User: The target is a HEPN-like nuclease of the MAE_28990/MAE_18760 family from Veillonella, possibly just one domain, and the binder is a nanobody.

Target: MKAFDDINAELENDWTWRFAELVRLENIYKFVEENSKIVVRKAQILLLYSHFEGYTKFAFLYYIIAINESNTKIKNLTSMLKAAAMHNVFREYKNLNKTGKYFPKGLPNETELKECSRRLEFVERFHLFLDDIASIPDEISDTQSNLKPEVLYKILFQLGFSLDSFKDYQGEIQKLLNYRNNIAHGGHQEAIEKFPYDEIKSSIILIIEAIRELIRDSLYENRYLQSD

Starting nanobody: QVQLQESGGGLVQPGGSLRLSCAASGSSYSFFLMGWYRQDPGKGRELVALITKYGLTDYAGSVKGRFTISRDNAKNTVYLEMSSLKPEDTAVYYCNAHLRGRSYTIRRFWGQGTQVTVSS

Modelled complex:
């Protein structure tokens, strides 16, 4: 578990400096004259979103790294992580422009025949793929520069985490994203009031720490491994 | 079911001190974020302080340096030590907690509120 201890320490270190920035900006807010507080609340939204997206991407990337460095065979992973680890296999066997065992001299001019031949080659090799060491693609952690509830949902699903973890907080994620987008597009949108901002901030801080705990529990309790 | 029980409010003179407590009763839940909010009549609710499961804290500017939030995870209790109290600190103080049950679903709970009055 030494390598997992290093991953857990990186998750803590990354969050600590992000949280400190939120605190520093809150401290600046109290010294700003009332007329300028609207501008600072816009900056608070942008910073909060930046840390939410940045931490989410960092945390799930480090989870993927931890699994990939564990030298775990694909067959020993949970079904969801098997599917993630076989991503390149699935992409390879969707490629209809590759000659193979059944058409070695040239591709047939019939799409269903190409599809059938690729599926047959996959079926013949499936058990061999399960003996490979897992290499989960890091693009699963991609937040798409637009971390809406559906994007977080996709990351959680692909990595085998419960989709119910944050169901009561999806509204706050969407509100944060809506405020960030309005500011980024230069709209005339009214600045968020202080209490709605505080409510969103509290929810996002919670989500970040819960993501850290989901990852930590999976690594230390072997939840990424197939149950007997 | 989870119930949050606040205590420690009351009447105090300016410059005085109070200690608010908020305990979860009848629960074996895992606590995440805990905090204190306050609300004056006719005004919006204001975040006073929050504390994370891992001990990180943040404060409203108006109370920083005068209030201290802390928690006891073994007792599922959050505290607010209030000192150098001012008349503008007069409000109903609400405890807020975010709890994880066995299903990993995280839920929000609010206390009933406790009145703090600072006047001579």
């Amino acid at each position: 578990m030494k390598a997992f201890d290093d991953i857990n320490a990186e998750l803590e270190n990354d969050w600590t400096w992000r949280f400190a920035e939120l605190v520093r900006l809150e401290n600046i807010y109290k010294f700003v004259e009332e007329n300028s507080k609207i501008v600072v609340r816009k900056a608070q939204i942008l910073l909060l979103y930046s840390h939410f997206e940045g931490y989410t991407k960092f945390a799930f990337l480090y989870y993927i790294i931890a699994i990939n460095e564990s030298n775990t065979k694909i067959k020993n992973l949970t079904s969801m992580l098997k599917a993630a680890a076989m991503h390149n296999v699935f992409r390879e066997y969707k490629n209809l422009n590759k000659t193979g065992k059944y058409f070695p001299k040239g591709l047939p001019n019939e799409t269903e025949l190409k599809e059938c031949s690729r599926r047959l080659e996959f079926v013949e090799r499936f058990h061999l793929f399960l003996d490979d060491i897992a290499s989960i693609p890091d693009e699963i952690s991609d937040t798409q520069s637009n971390l809406k509830p559906e994007v977080l949902y996709k990351i959680l699903f692909q990595l085998g985490f419960s989709l119910d973890s944050f169901k009561d907080y999806q509204g706050e994620i969407q509100k944060l994203l809506n405020y960030r987008n309005n500011i980024a597009h230069g709209g005339h949108q009214e600045a968020i009031e202080k209490f709605p901002y505080d409510e969103i901030k509290s929810s996002i801080i919670l989500i970040i720490e819960a993501i850290r705990e989901l990852i930590r529990d999976s690594l230390y309790e072997n939840r990424y491994l197939q149950s007997d | 079911q989870v119930q949050l029980q606040e205590s420690g409010g009351g009447l105090v003179q300016p410059g005085g001190s109070l200690r608010l407590s908020c305990a979860a009763s009848g629960s074996s839940y895992s606590f995440f974020l805990m905090g204190w909010y306050r609300q004056d009549p006719g005004k919006g609710r204001e975040l006073v302080a929050l504390i994370t499961k891992y001990g990180l804290t943040d404060y409203a500017g108006s109370v920083k340096g005068r209030f201290t939030i802390s928690r006891d995870n073994a007792k599922n209790t959050v505290y607010l030590e209030m000192s150098s109290l001012k008349p503008e600190d007069t409000a109903v103080y609400y405890c807020n907690a975010h709890l994880r049950g066995r299903s990993y679903t995280i839920r929000r709970f609010w206390g009933q509120g406790t009145q703090v009055t600072v006047s001579s």

How does it sit?

Reply: It lies across a mostly helical surface. Structures and outcomes here are all computed, with binding judged from modelled complexes rather than measured. Numbering runs sequentially along each chain, without an antibody scheme.

The binder's F32, H98 and I106 gather around target L206, while L50 and L56 cover target F19 and framework Y37 and R45 meet target F195. Salt bridges include binder D58 to target K201 and binder R108 to target E172.

User: What does R108P do in CDR3?

Reply: It gives a large predicted loss. The arginine pairs with target E172, rests against Y169 and hydrogen-bonds to the D168 backbone. Proline keeps no lasting contact, and the pose shifts, costing framework contacts with target F195 and D198. The arginine may anchor the loop, though proline's rigidity could also matter.

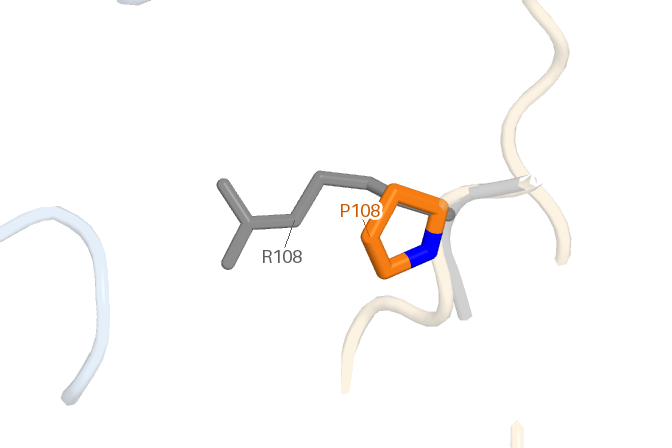
R108P with the old binder overlaid on the new pose, old side chain gray and new orange; no target residue, otherwise blue, is near enough to draw. Each close-up shows one of several predicted models, with close polar atoms joined by dashes; a bond that most other predictions lack is treated as absent in the text.

User: And Y54P, in CDR2?

Reply: This mutant is a poorer predicted binder. Tyrosine lies against target E209 and R212, which proline only grazes, and binder T52 loses its hydrogen bond to E209. Proline probably lacks the reach and may distort the loop.

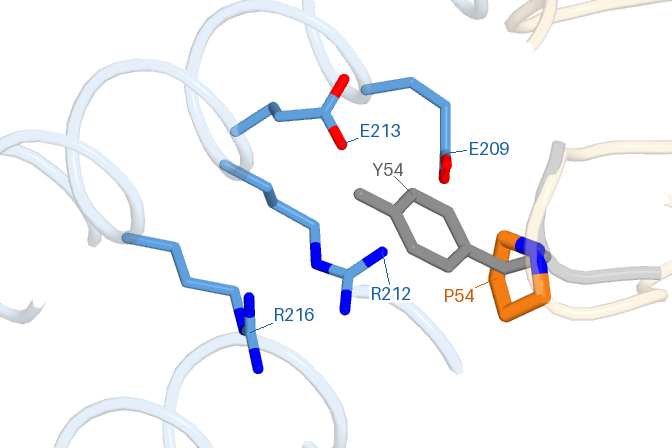
Y54P with target E209, R212, E213 and R216.

User: What about D58N, also in CDR2?

Reply: The predicted loss is large. Aspartate touches target V23 and pairs with K201, despite the like charge of E26 nearby. The mutant cannot be placed with confidence, so its contacts are unknown, but removing the charge is a plausible cause.

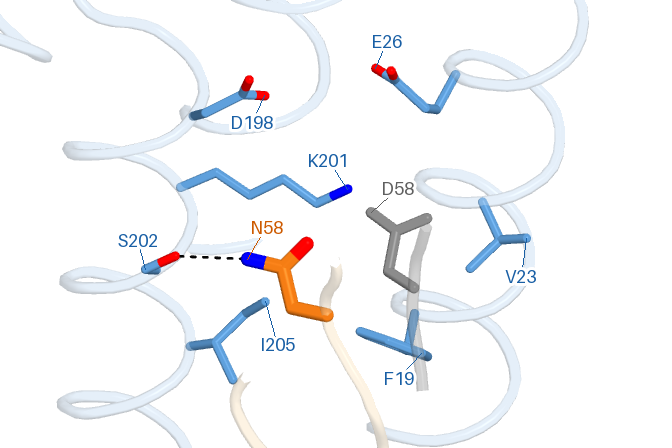
D58N with target residues including V23, E26 and K201.

User: How does R102S fare in CDR3?

Reply: It is a predicted gain and joins the parent sequence. Neither residue holds a steady contact with the target. Elsewhere, binder T52 picks up target F19, while R100 loses its salt bridge to target D217 and Y104 leaves target R223. These contacts don't explain the gain.

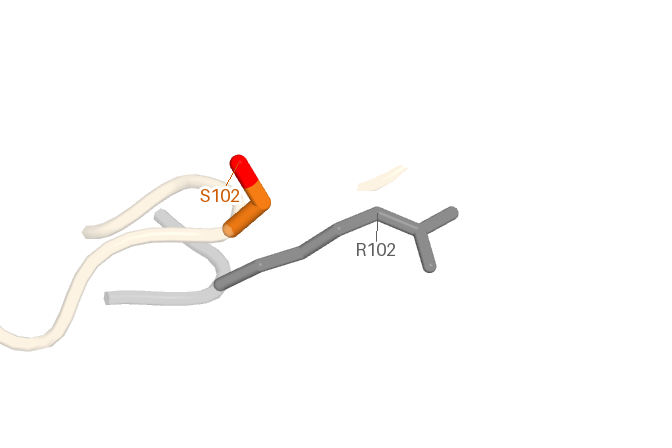
R102S, with no target residue near enough to draw.

User: What happens with I106F in the same loop?

Reply: The mutant is a better predicted binder and becomes the parent sequence, now R102S+I106F. Phenylalanine keeps isoleucine's backbone hydrogen bond with target S165 and its contacts with Y169 and L206, and also nestles against S165, F166 and A210. The larger ring seems to fill this mostly hydrophobic patch more completely.

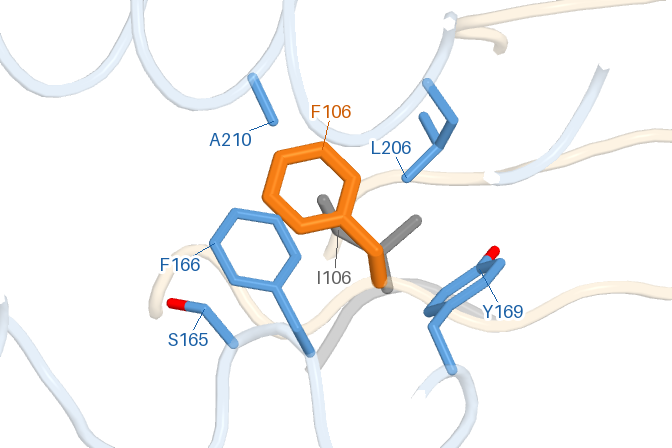
I106F with target S165, F166, Y169, L206 and A210.

User: And D58N on this parent sequence?

Reply: Again, a large predicted loss. Asparagine still touches target V23, but the salt bridge to K201 is gone. Since the two side chains are similar in shape, the charge is probably what counts.

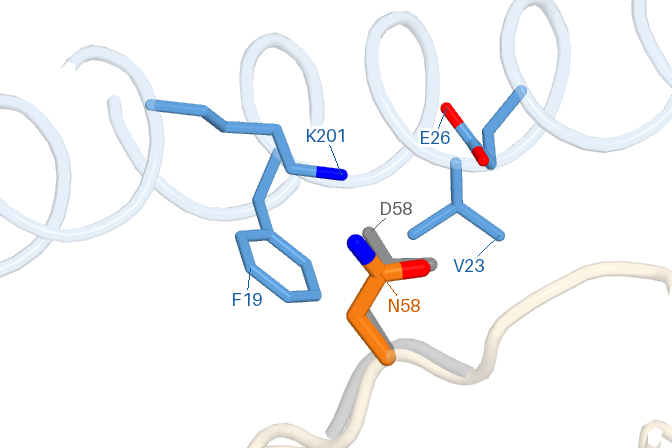
D58N with target F19, V23, E26 and K201.

User: What does L56I do in CDR2?

Reply: It makes a poorer predicted binder. Leucine touches both target W15 and F19, whereas isoleucine keeps F19 but trades W15 for E209. Binder Y37 also loses target F195 and S202. Branching nearer the backbone may fit this aromatic pair less well.

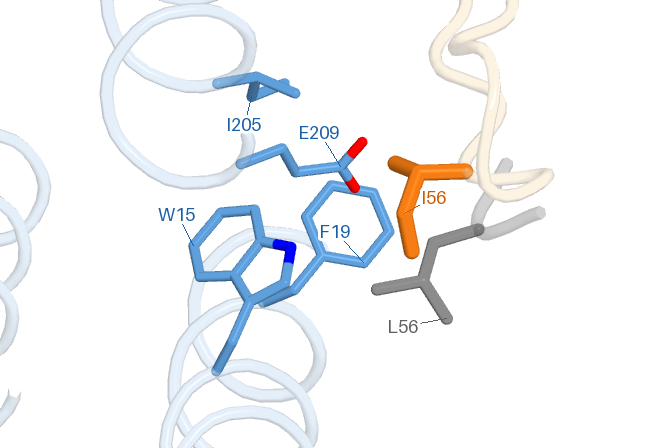
L56I with target W15, F19, I205 and E209.

User: How about Y54M?

Reply: Predicted binding is essentially unchanged, so the parent sequence stays. Tyrosine's hydrogen bonds to target E213 and R216 disappear, but methionine keeps E209 and R212, reaches E12 and W15, and bonds to E209 through its backbone. Taken with the proline mutant, this suggests that reach matters more than an aromatic ring.

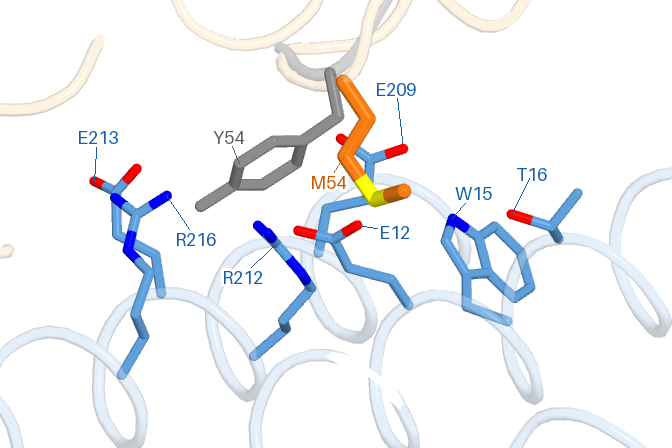
Y54M with target residues including E12, W15, E209 and R212.

User: And H98M, in CDR3?

Reply: That mutation brings a large predicted loss. Histidine hydrogen-bonds to target Y169 and touches both it and L206. Methionine keeps L206 and adds S202 but gives up Y169. The binder also loses its Y37 and R45 contacts with target F195, and the F106 backbone bond with S165. The polar ring may help position the whole loop.

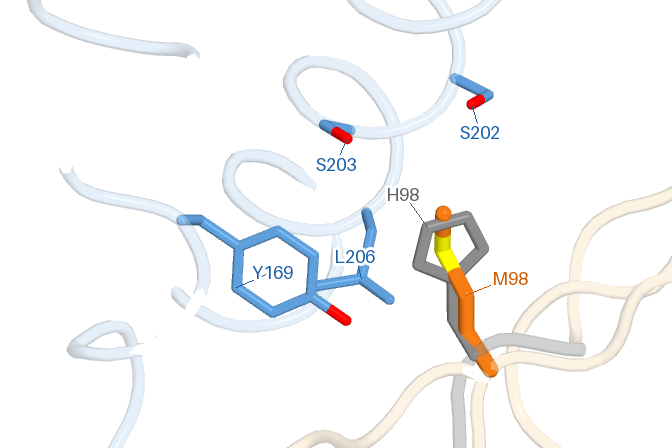
H98M with target Y169, S202, S203 and L206.

User: What about F106D?

Reply: It is a much poorer predicted binder. Of the ring's partners on the target, aspartate keeps only Y169, and the backbone bond moves from S165 to D168. A short, charged side chain probably suits this hydrophobic patch badly.

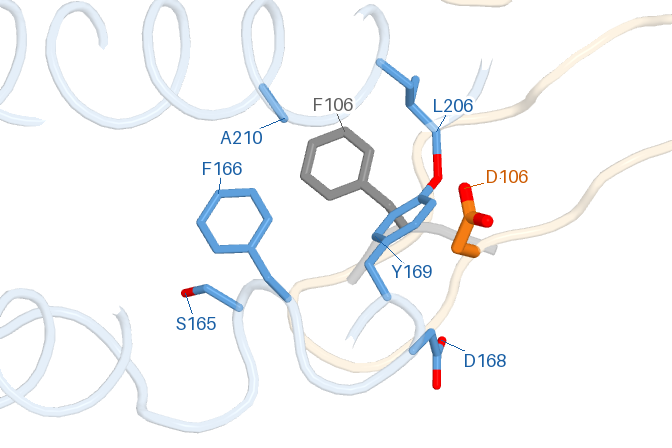
F106D with target residues including F166, D168, Y169 and L206.

User: How does D58T compare with the parent sequence?

Reply: It is a predicted loss. Threonine touches target F19 in place of V23 and cannot form the K201 salt bridge. That again points to the charge, although binder Y37 and R108 make new links to target E199, which may soften the loss.

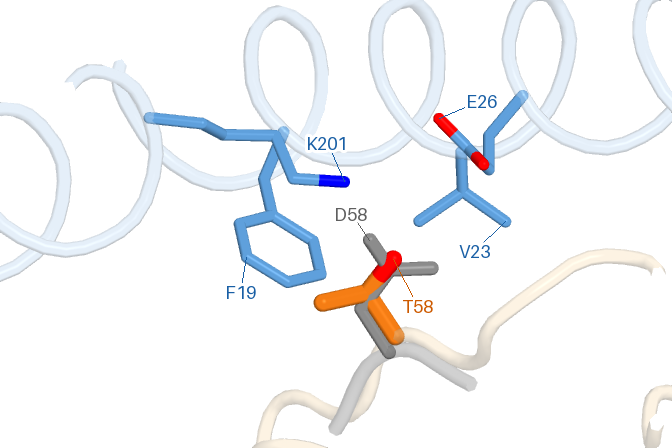
D58T with target F19, V23, E26 and K201.

User: And F106Y?

Reply: The prediction is about level, and phenylalanine stays. Tyrosine preserves the ring's contacts and adds a hydrogen bond to target E213, while binder Y54 loses its own bond to that residue. The two may cancel out.

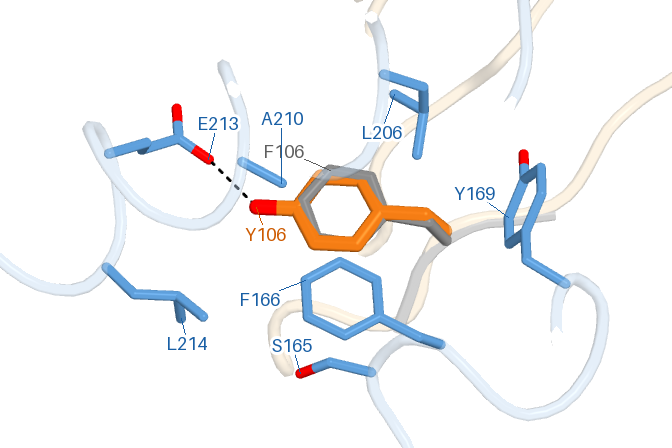
F106Y with target residues including F166, Y169, L206 and E213.

User: What does F106N do?

Reply: A large predicted loss follows. Asparagine holds none of phenylalanine's contacts steadily, and binder Y37, L47 and K53 lose hydrogen bonds too. A small polar residue appears unsuitable here even without a charge.

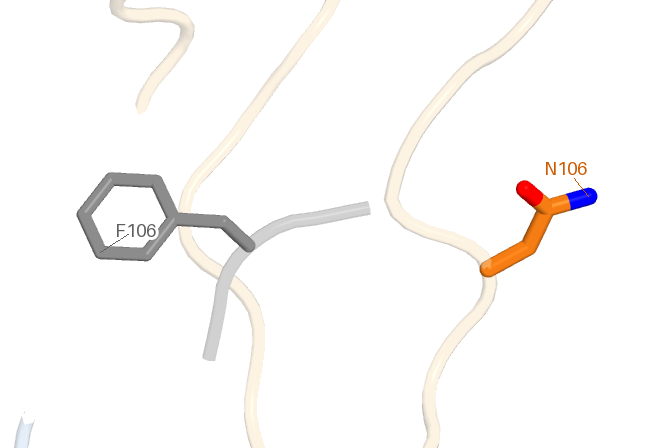
F106N with the old binder overlaid on the new pose and no target residue near enough to draw.

User: What about F32L, in CDR1?

Reply: It makes no real difference to predicted binding and is not carried forward. Leucine touches target L206, E209, A210 and E213, just as phenylalanine does. CDR2 loses contacts with E209, while binder L33 and L50 gain target S202 and I205. A bulky hydrophobic side chain seems sufficient.

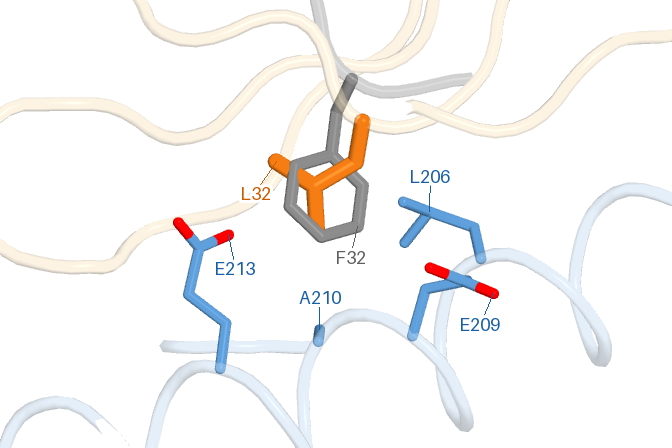
F32L with target L206, E209, A210 and E213.

User: And F106V?

Reply: Valine makes a far poorer predicted binder. It retains the backbone bond with target S165 and touches Y169 and L206, but no longer reaches F166 or A210. Hydrophobicity alone appears insufficient without the size.

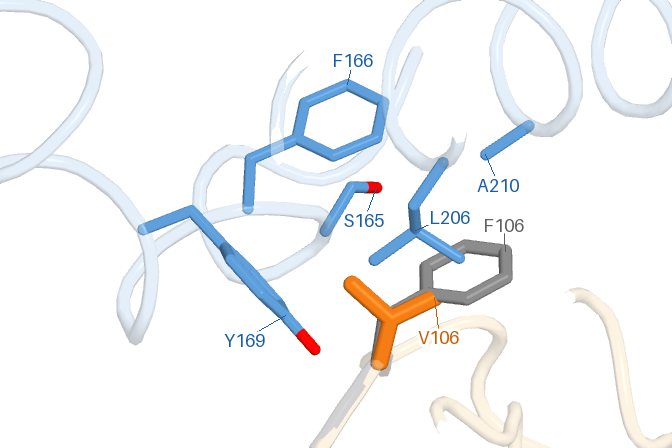
F106V with target S165, F166, Y169, L206 and A210.

User: Which design is best overall?

Reply: R102S+I106F, a far better predicted binder than the start, with a confidently modelled interface.

Its sequence: QVQLQESGGGLVQPGGSLRLSCAASGSSYSFFLMGWYRQDPGKGRELVALITKYGLTDYAGSVKGRFTISRDNAKNTVYLEMSSLKPEDTAVYYCNAHLRGSSYTFRRFWGQGTQVTVSS

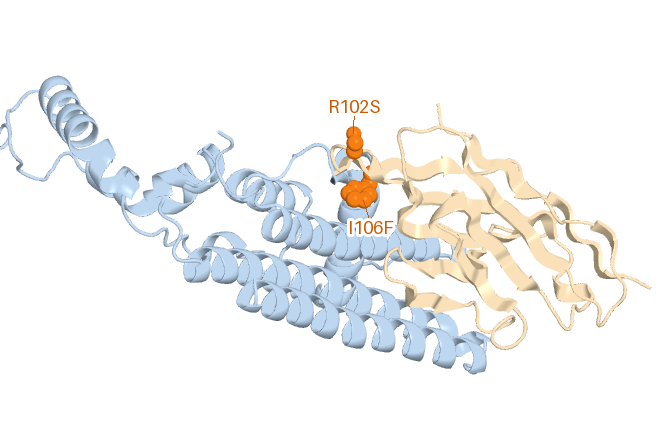
The final complex, target pale blue and binder pale orange, with the side chains changed from the start as orange spheres.

User: So what does this target want from a binder?

Reply: The predictions favor an aromatic ring, phenylalanine or tyrosine, at binder position 106, covering target F166, Y169, L206 and A210. They also favor binder H98 bonded to target Y169, R108 paired with target E172, a negative charge at 58 facing target K201, and leucine at 56 against target W15 and F19.

Binder position 54 accepts tyrosine or methionine, and 32 accepts phenylalanine or leucine. Serine is preferred to arginine at 102, for no clear reason. The predictions argue against small side chains at 106, whether polar or hydrophobic, as well as neutral replacements at 58, methionine at 98, isoleucine at 56 and proline at 54 or 108.